Minibinder variants against Q9VHN3

The starting design is a 103-residue minibinder that lays its second strand along a loop of the target, the protein with UniProt accession Q9VHN3.

Target sequence: MDPDDDLVLENEAEEIERLQLPEELKKPIDPEEEDERVARIEFNCSGCEMHEMVHYFGRKPPFALGVIYPEDNYVMRDPFQPPPPRWQSKPEYYIAMGTKCSICSKTVCKDPGCSFYYTASFCLPCGKEELKNWPPEAQARIRKQMSVSQGRQT

Starting design: DWPSETVIVIIVGDDPEELEEALEEIVEEAERLSAQSILLTEDGRIIVLVRWLDEERAERIAELAEELAEELGVEVTVVIVEGLSEQEAFWLAHELLEELEEE

Predicted structure:
């Protein structure tokens, strides 16, 4: 009694088509999930002409697991690294672009020619006004930092 | 790249409570020094960048980190660098961590 190869082949072909191309695999990725990975927050540095779209503004970017900033930062997913598979709990690479000035709320990047930090982040114009109120040692250090950034080679 | 002191503190250990205690003490000292601390925590390891320090204050952070390593039994690597951006400092910290784990 030979097995019926024609019937078995037809059944297997139908199962293979169903397994190879299940409708769930053919479904497009949910556009809203792809949309959540789209950078929608505009970052424009007021100290230079940098303009980028970033993914997050705050202290604890969800895609940079374990990262905690002392103040709100504009943070983007690293465009040069692929994201990990969603089922893995590994952190993504990220780039912190800048923050808001603590006085005027203008957006500044982290370049020392655009901002500096002393207890909080400041754009250069606000920081120059605040320097007068800081201890002499802090004034001297920050003035040196600002002078070097203006005279940097290359 | 703006020349400023950054202390890179790499803390490795098996006990999450000891890691968190070490991290908290470093962050508190950075706040007392008016410095910025940026954290990255992963399983069994912590990288802390303490930025905008002068040389004296950078040495204070480094000394605290080493004392905590002895008190808490965690492994600590401390590097003081100048003129690195945040991203460059994190890349250096990751490179150092990889070298330590290979040895």
């Amino acid at each position: 009694m030979d097995p019926d190869d024609d019937l078995v082949l037809e059944n297997e072909a139908e199962e293979i088509e169903r397994l190879q191309l299940p409708e769930e695999l053919k479904k497009p990725i949910d556009p809203e999930e792809e949309d959540e990975r789209v950078a929608r927050i505009e970052f424009n540095c007021s100290g230079c002409e940098m303009h980028e779209m970033v993914h997050y503004f705050g202290r604890k970017p969800p895609f940079a697991l374990g990262v905690i900033y002392p103040e709100d930062n504009y943070v983007m997913r690293d465009p040069f690294q692929p994201p990990p598979p969603r089922w893995q709990s590994k952190p993504e690479y990220y780039i912190a672009m800048g923050t808001k000035c603590s006085i005027c709320s203008k957006t500044v990047c982290k370049d020392p020619g655009c901002s500096f930090y002393y207890t909080a982040s400041f754009c250069l114009p606000c920081g120059k006004e605040e320097l007068k109120n800081w201890p002499p040692e802090a004034q001297a250090r920050i003035r040196k930092q600002m002078s070097v950034s203006q005279g940097r080679q290359t | 790249d703006w020349p400023s002191e950054t202390v890179i503190v790499i803390i490795v250990g098996d006990d999450p409570e000891e890691l968190e205690e070490a991290l908290e003490e470093i962050v508190e000292e950075a706040e007392r020094l008016s410095a910025q601390s940026i954290l990255l925590t992963e399983d069994g390891r912590i990288i802390v960048l303490v930025r905008w320090l002068d040389e004296e204050r950078a040495e204070r952070i480094a000394e605290l980190a080493e004392e905590l390593a002895e008190e808490l039994g965690v492994e600590v690597t401390v590097v003081i660098v100048e003129g690195l951006s945040e991203q460059e400092a994190f890349w250096l910290a990751h490179e150092l961590l990889e070298e330590l784990e290979e040895e």

Binder Leu39 and Thr41 form backbone hydrogen bonds with target Ile68 and Gly66. Binder Ile38 and Glu86 meet target Tyr69, while binder Gln36 and Trp52 lie against target Tyr117. All structures and outcomes here are computed predictions, with no experiment behind them. Each candidate changes binder residues in the template, meaning the best design so far.

1. With valine in place of Ile38, predicted affinity comes out behind the template's. Isoleucine reaches from the second strand to target Tyr69, and the variant cannot be placed reliably. Valine, one carbon smaller, probably covers that ring less well.

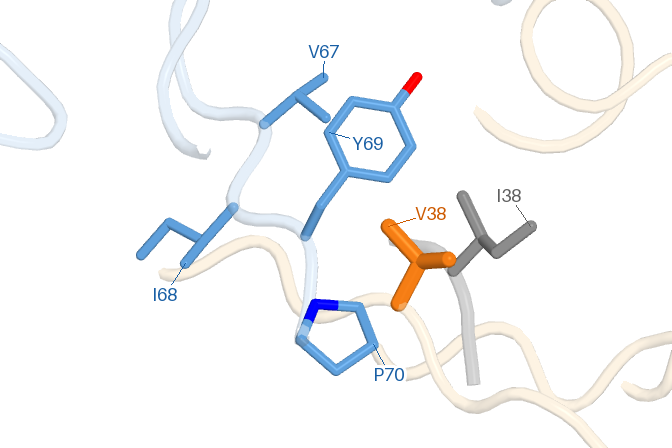
Valine (orange) in place of Ile38 (gray), with target Val67, Ile68, Tyr69 and Pro70 (blue). Each close-up shows one of several predicted models, with close polar atoms joined by dashes; the text goes by what most predictions agree on, which may be fewer bonds.

2. With alanine in place of Ser34, the interface is predicted to bind worse. Serine sits in a loop against target Tyr118, whereas the alanine variant has no dependable pose. Alanine may give up a useful hydroxyl while offering nothing in return.

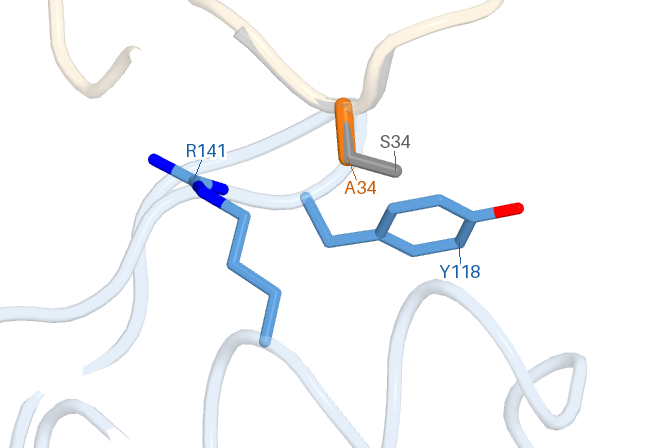
Alanine in place of Ser34, overlaid near target Tyr118 and Arg141.

3. With glycine in place of Ser34, modelled engagement of the target intensifies. Packing against target Tyr118 gives way to a backbone hydrogen bond with target Thr119, although binder Thr41 loses its side-chain bond to target Gly66. Flexible and free of a side chain, glycine plausibly lets the backbones approach. This becomes the template.

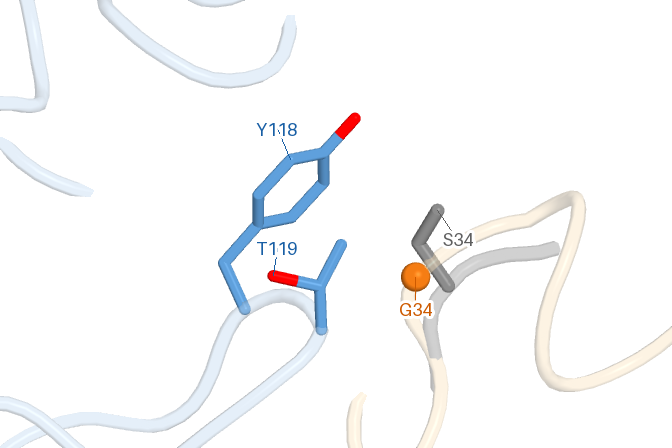
Glycine in place of Ser34, with target Tyr118 and Thr119.

4. Leucine in place of Gly34, with glutamine in place of Asp54, has a strongly detrimental effect on predicted affinity. In the template, these loop residues supply the backbone bond to target Thr119 and a salt bridge to target Arg141. No trustworthy complex emerges. Crowding at 34 and the lost charge at 54 could both contribute.

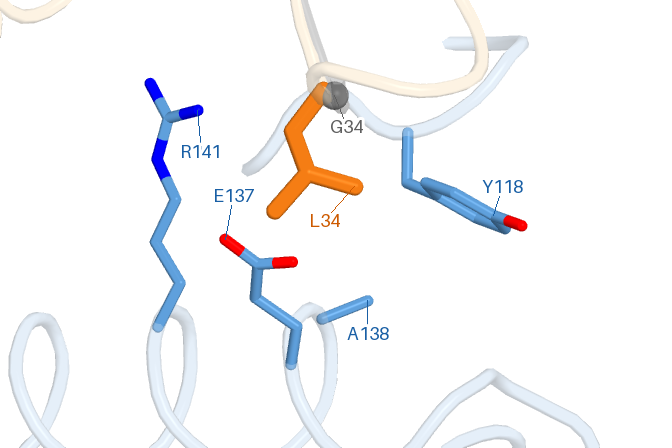
Leucine in place of Gly34, overlaid near target Tyr118, Glu137 and Arg141.

5. With leucine in place of Ala35 and serine in place of Trp91, computed affinity falls behind the template's. Loop residue 35 still only grazes target Tyr117, and now target Arg141 too. On the third helix, serine loses tryptophan's packing against target Pro91 and Tyr93. New contacts elsewhere do not compensate, and this pairing cannot show which change is responsible.

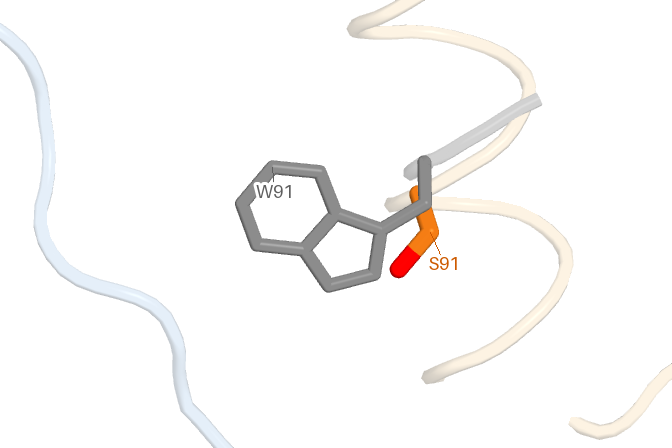
Serine in place of Trp91, with the old binder overlaid on the new pose.

6. With histidine in place of Thr41 and aspartate in place of Trp91, the interface is expected to bind better. Strand residue 41 keeps its backbone bond to target Gly66, while aspartate leaves target Pro91 and merely brushes Tyr93. The contacts do not explain the gain, but the tryptophan is dispensable in this combination. Both changes enter the template.

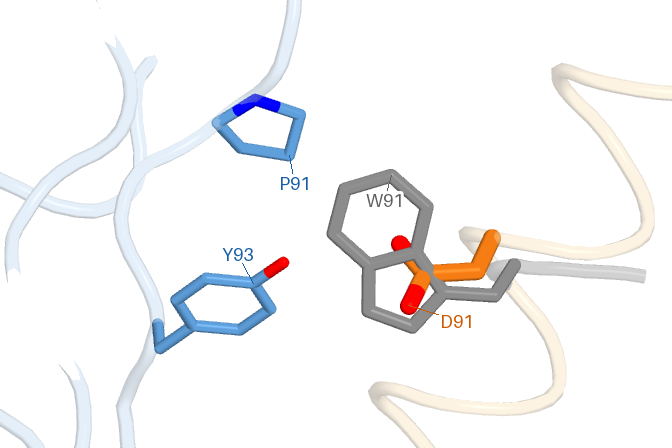
Aspartate in place of Trp91, with target Pro91 and Tyr93.

7. With valine in place of Gln36, predicted engagement wanes sharply. Glutamine extends from the second strand to target Pro70 and Tyr117, and the variant's placement is uncertain. Short, branched valine probably lacks the reach or polar tip this site favors.

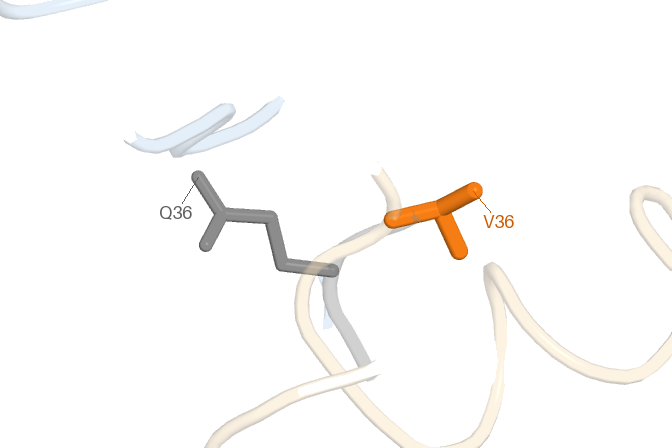
Valine in place of Gln36, with the old binder overlaid on the new pose.

8. Leucine in place of Trp2 is detrimental to modelled affinity. Both loop side chains touch target Pro112 and Gln145, though leucine offers less surface, which may matter. Binder Asp1 gains a salt bridge to target Lys144, but binder Glu86 loses its packing against target Tyr94.

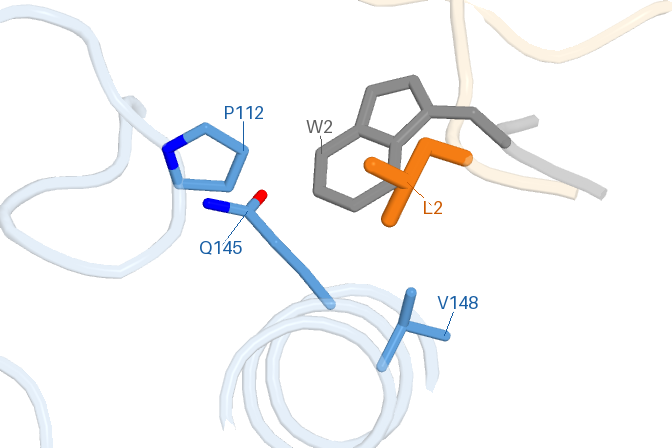
Leucine in place of Trp2, with target Pro112, Gln145 and Val148.

9. With glycine in place of Leu39 and threonine in place of His41, predicted affinity comes out far behind. In the template, these positions pair with the target backbone at Ile68 and Gly66. The variant has no convincing pose. Since earlier templates accommodate threonine, glycine loosening the strand is the likelier cause, though it is not tested alone.

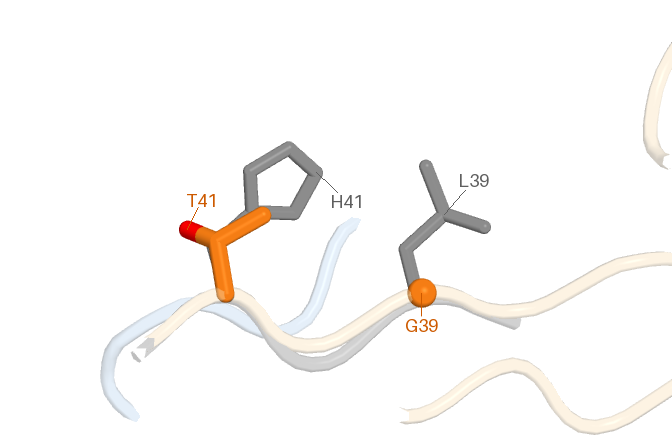
Glycine in place of Leu39 and threonine in place of His41, with the old binder overlaid.

10. With leucine in place of Ala35, this time alone, the interface is predicted to bind about the same. Either residue only skims target Tyr117, so the added bulk seems to find little use. This hints that serine at 91 causes the decline in candidate 5, although the templates differ. Alanine stays.

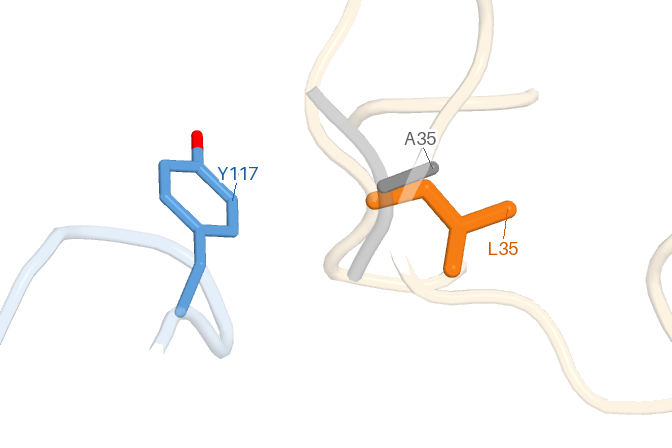
Leucine in place of Ala35, with target Tyr117.

11. With glutamate in place of Gln36, computed engagement intensifies greatly. Glutamate has nearly the same shape and rests against the same target residues, Pro70 and Tyr117, so the contacts alone do not account for the gain. Its negative charge may suit nearby target Lys110, although no salt bridge between them is seen. This becomes the template.

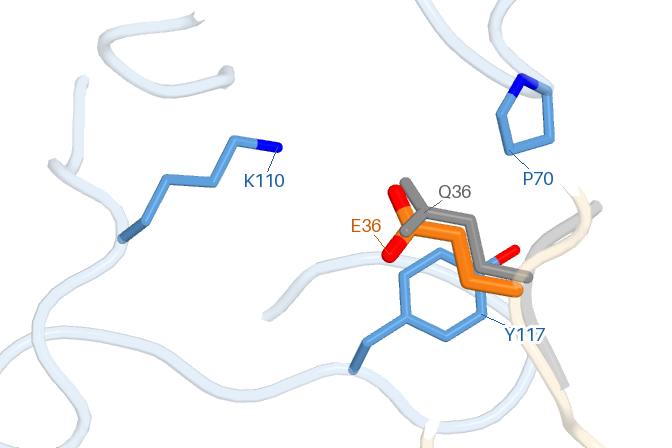
Glutamate in place of Gln36, with target Pro70, Lys110 and Tyr117.

12. From glutamate in place of His41, essentially no effect on affinity is expected. The backbone bond to target Gly66 persists, as it does with threonine, and added packing against target Ile68 brings no clear benefit. The backbone appears to matter most here. Histidine stays.

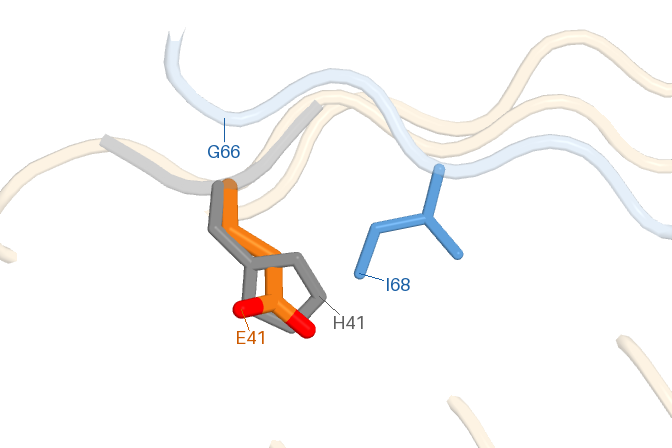
Glutamate in place of His41, with target Gly66 and Ile68.

13. With glutamate in place of Trp2 and tyrosine in place of Ile38, modelled affinity falls far behind the template's. The original residues lie against target Gln145 and Tyr69, respectively, and the variant's contacts cannot be assigned with confidence. Lost aromatic surface at 2, excess bulk at 38, or both may be responsible.

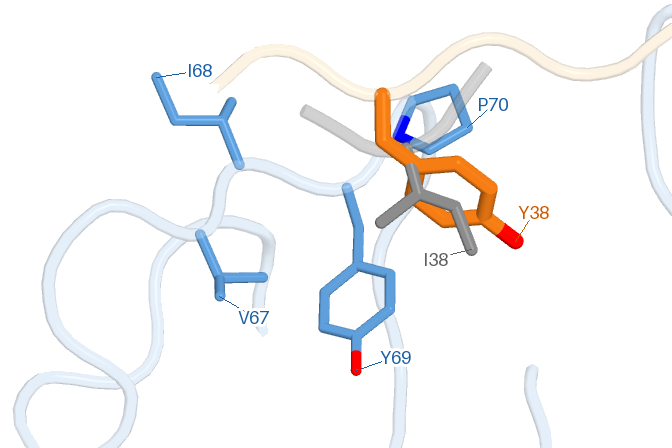
Tyrosine in place of Ile38, with target Val67, Ile68, Tyr69 and Pro70.

14. With tryptophan in place of Glu36 and tyrosine in place of Glu95, the interface is predicted to bind far worse. Binder Glu36 contacts target Pro70 and Tyr117, whereas Glu95, on the third helix, has no lasting target contact. The variant finds no reliable fit. A bulky, uncharged ring at 36 is the more plausible cause, but the changes are not separated.

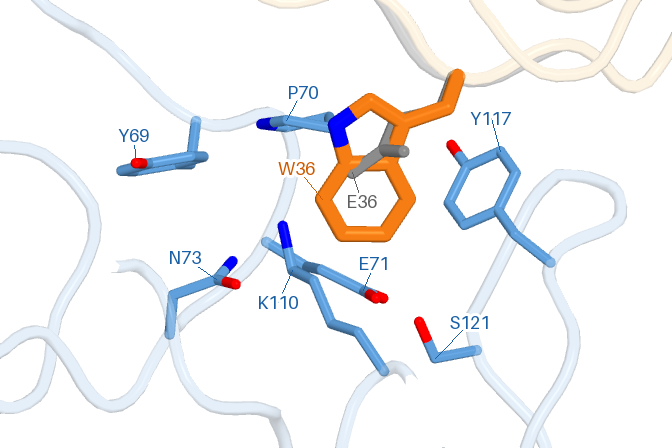
Tryptophan in place of Glu36, with target Tyr69, Pro70, Lys110 and Tyr117.

The best design overall is candidate 11, which carries Gly34, Glu36, His41 and Asp91. Its interface is confidently modelled, and its predicted binding is far better than the starting design's.

Final design: DWPSETVIVIIVGDDPEELEEALEEIVEEAERLGAESILLHEDGRIIVLVRWLDEERAERIAELAEELAEELGVEVTVVIVEGLSEQEAFDLAHELLEELEEE

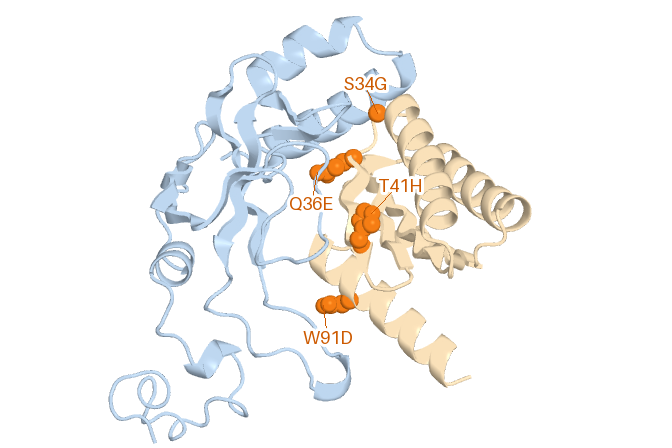
The final complex, with the target pale blue, the binder pale orange and side chains that differ from the start as orange spheres.

For this target, the predictions favor a binder strand whose positions 39 and 41 pair with the backbone of target Ile68 and Gly66, with leucine at 39 and histidine or glutamate at 41. They favor a medium-sized hydrophobic isoleucine at 38 against target Tyr69, a slender, acidic glutamate at 36 against target Pro70 and Tyr117, and glycine at 34 beside target Thr119. Tryptophan is preferred at 2, against target Gln145. Binder Trp52, Glu86 and Gln87 also contact target tyrosines, though their alternatives are untested. The predictions argue against alanine at 34, valine at 36 or 38, and leucine at 2. On the weaker evidence of paired changes, they also discourage added bulk at 34, 36 or 38 and glycine at 39.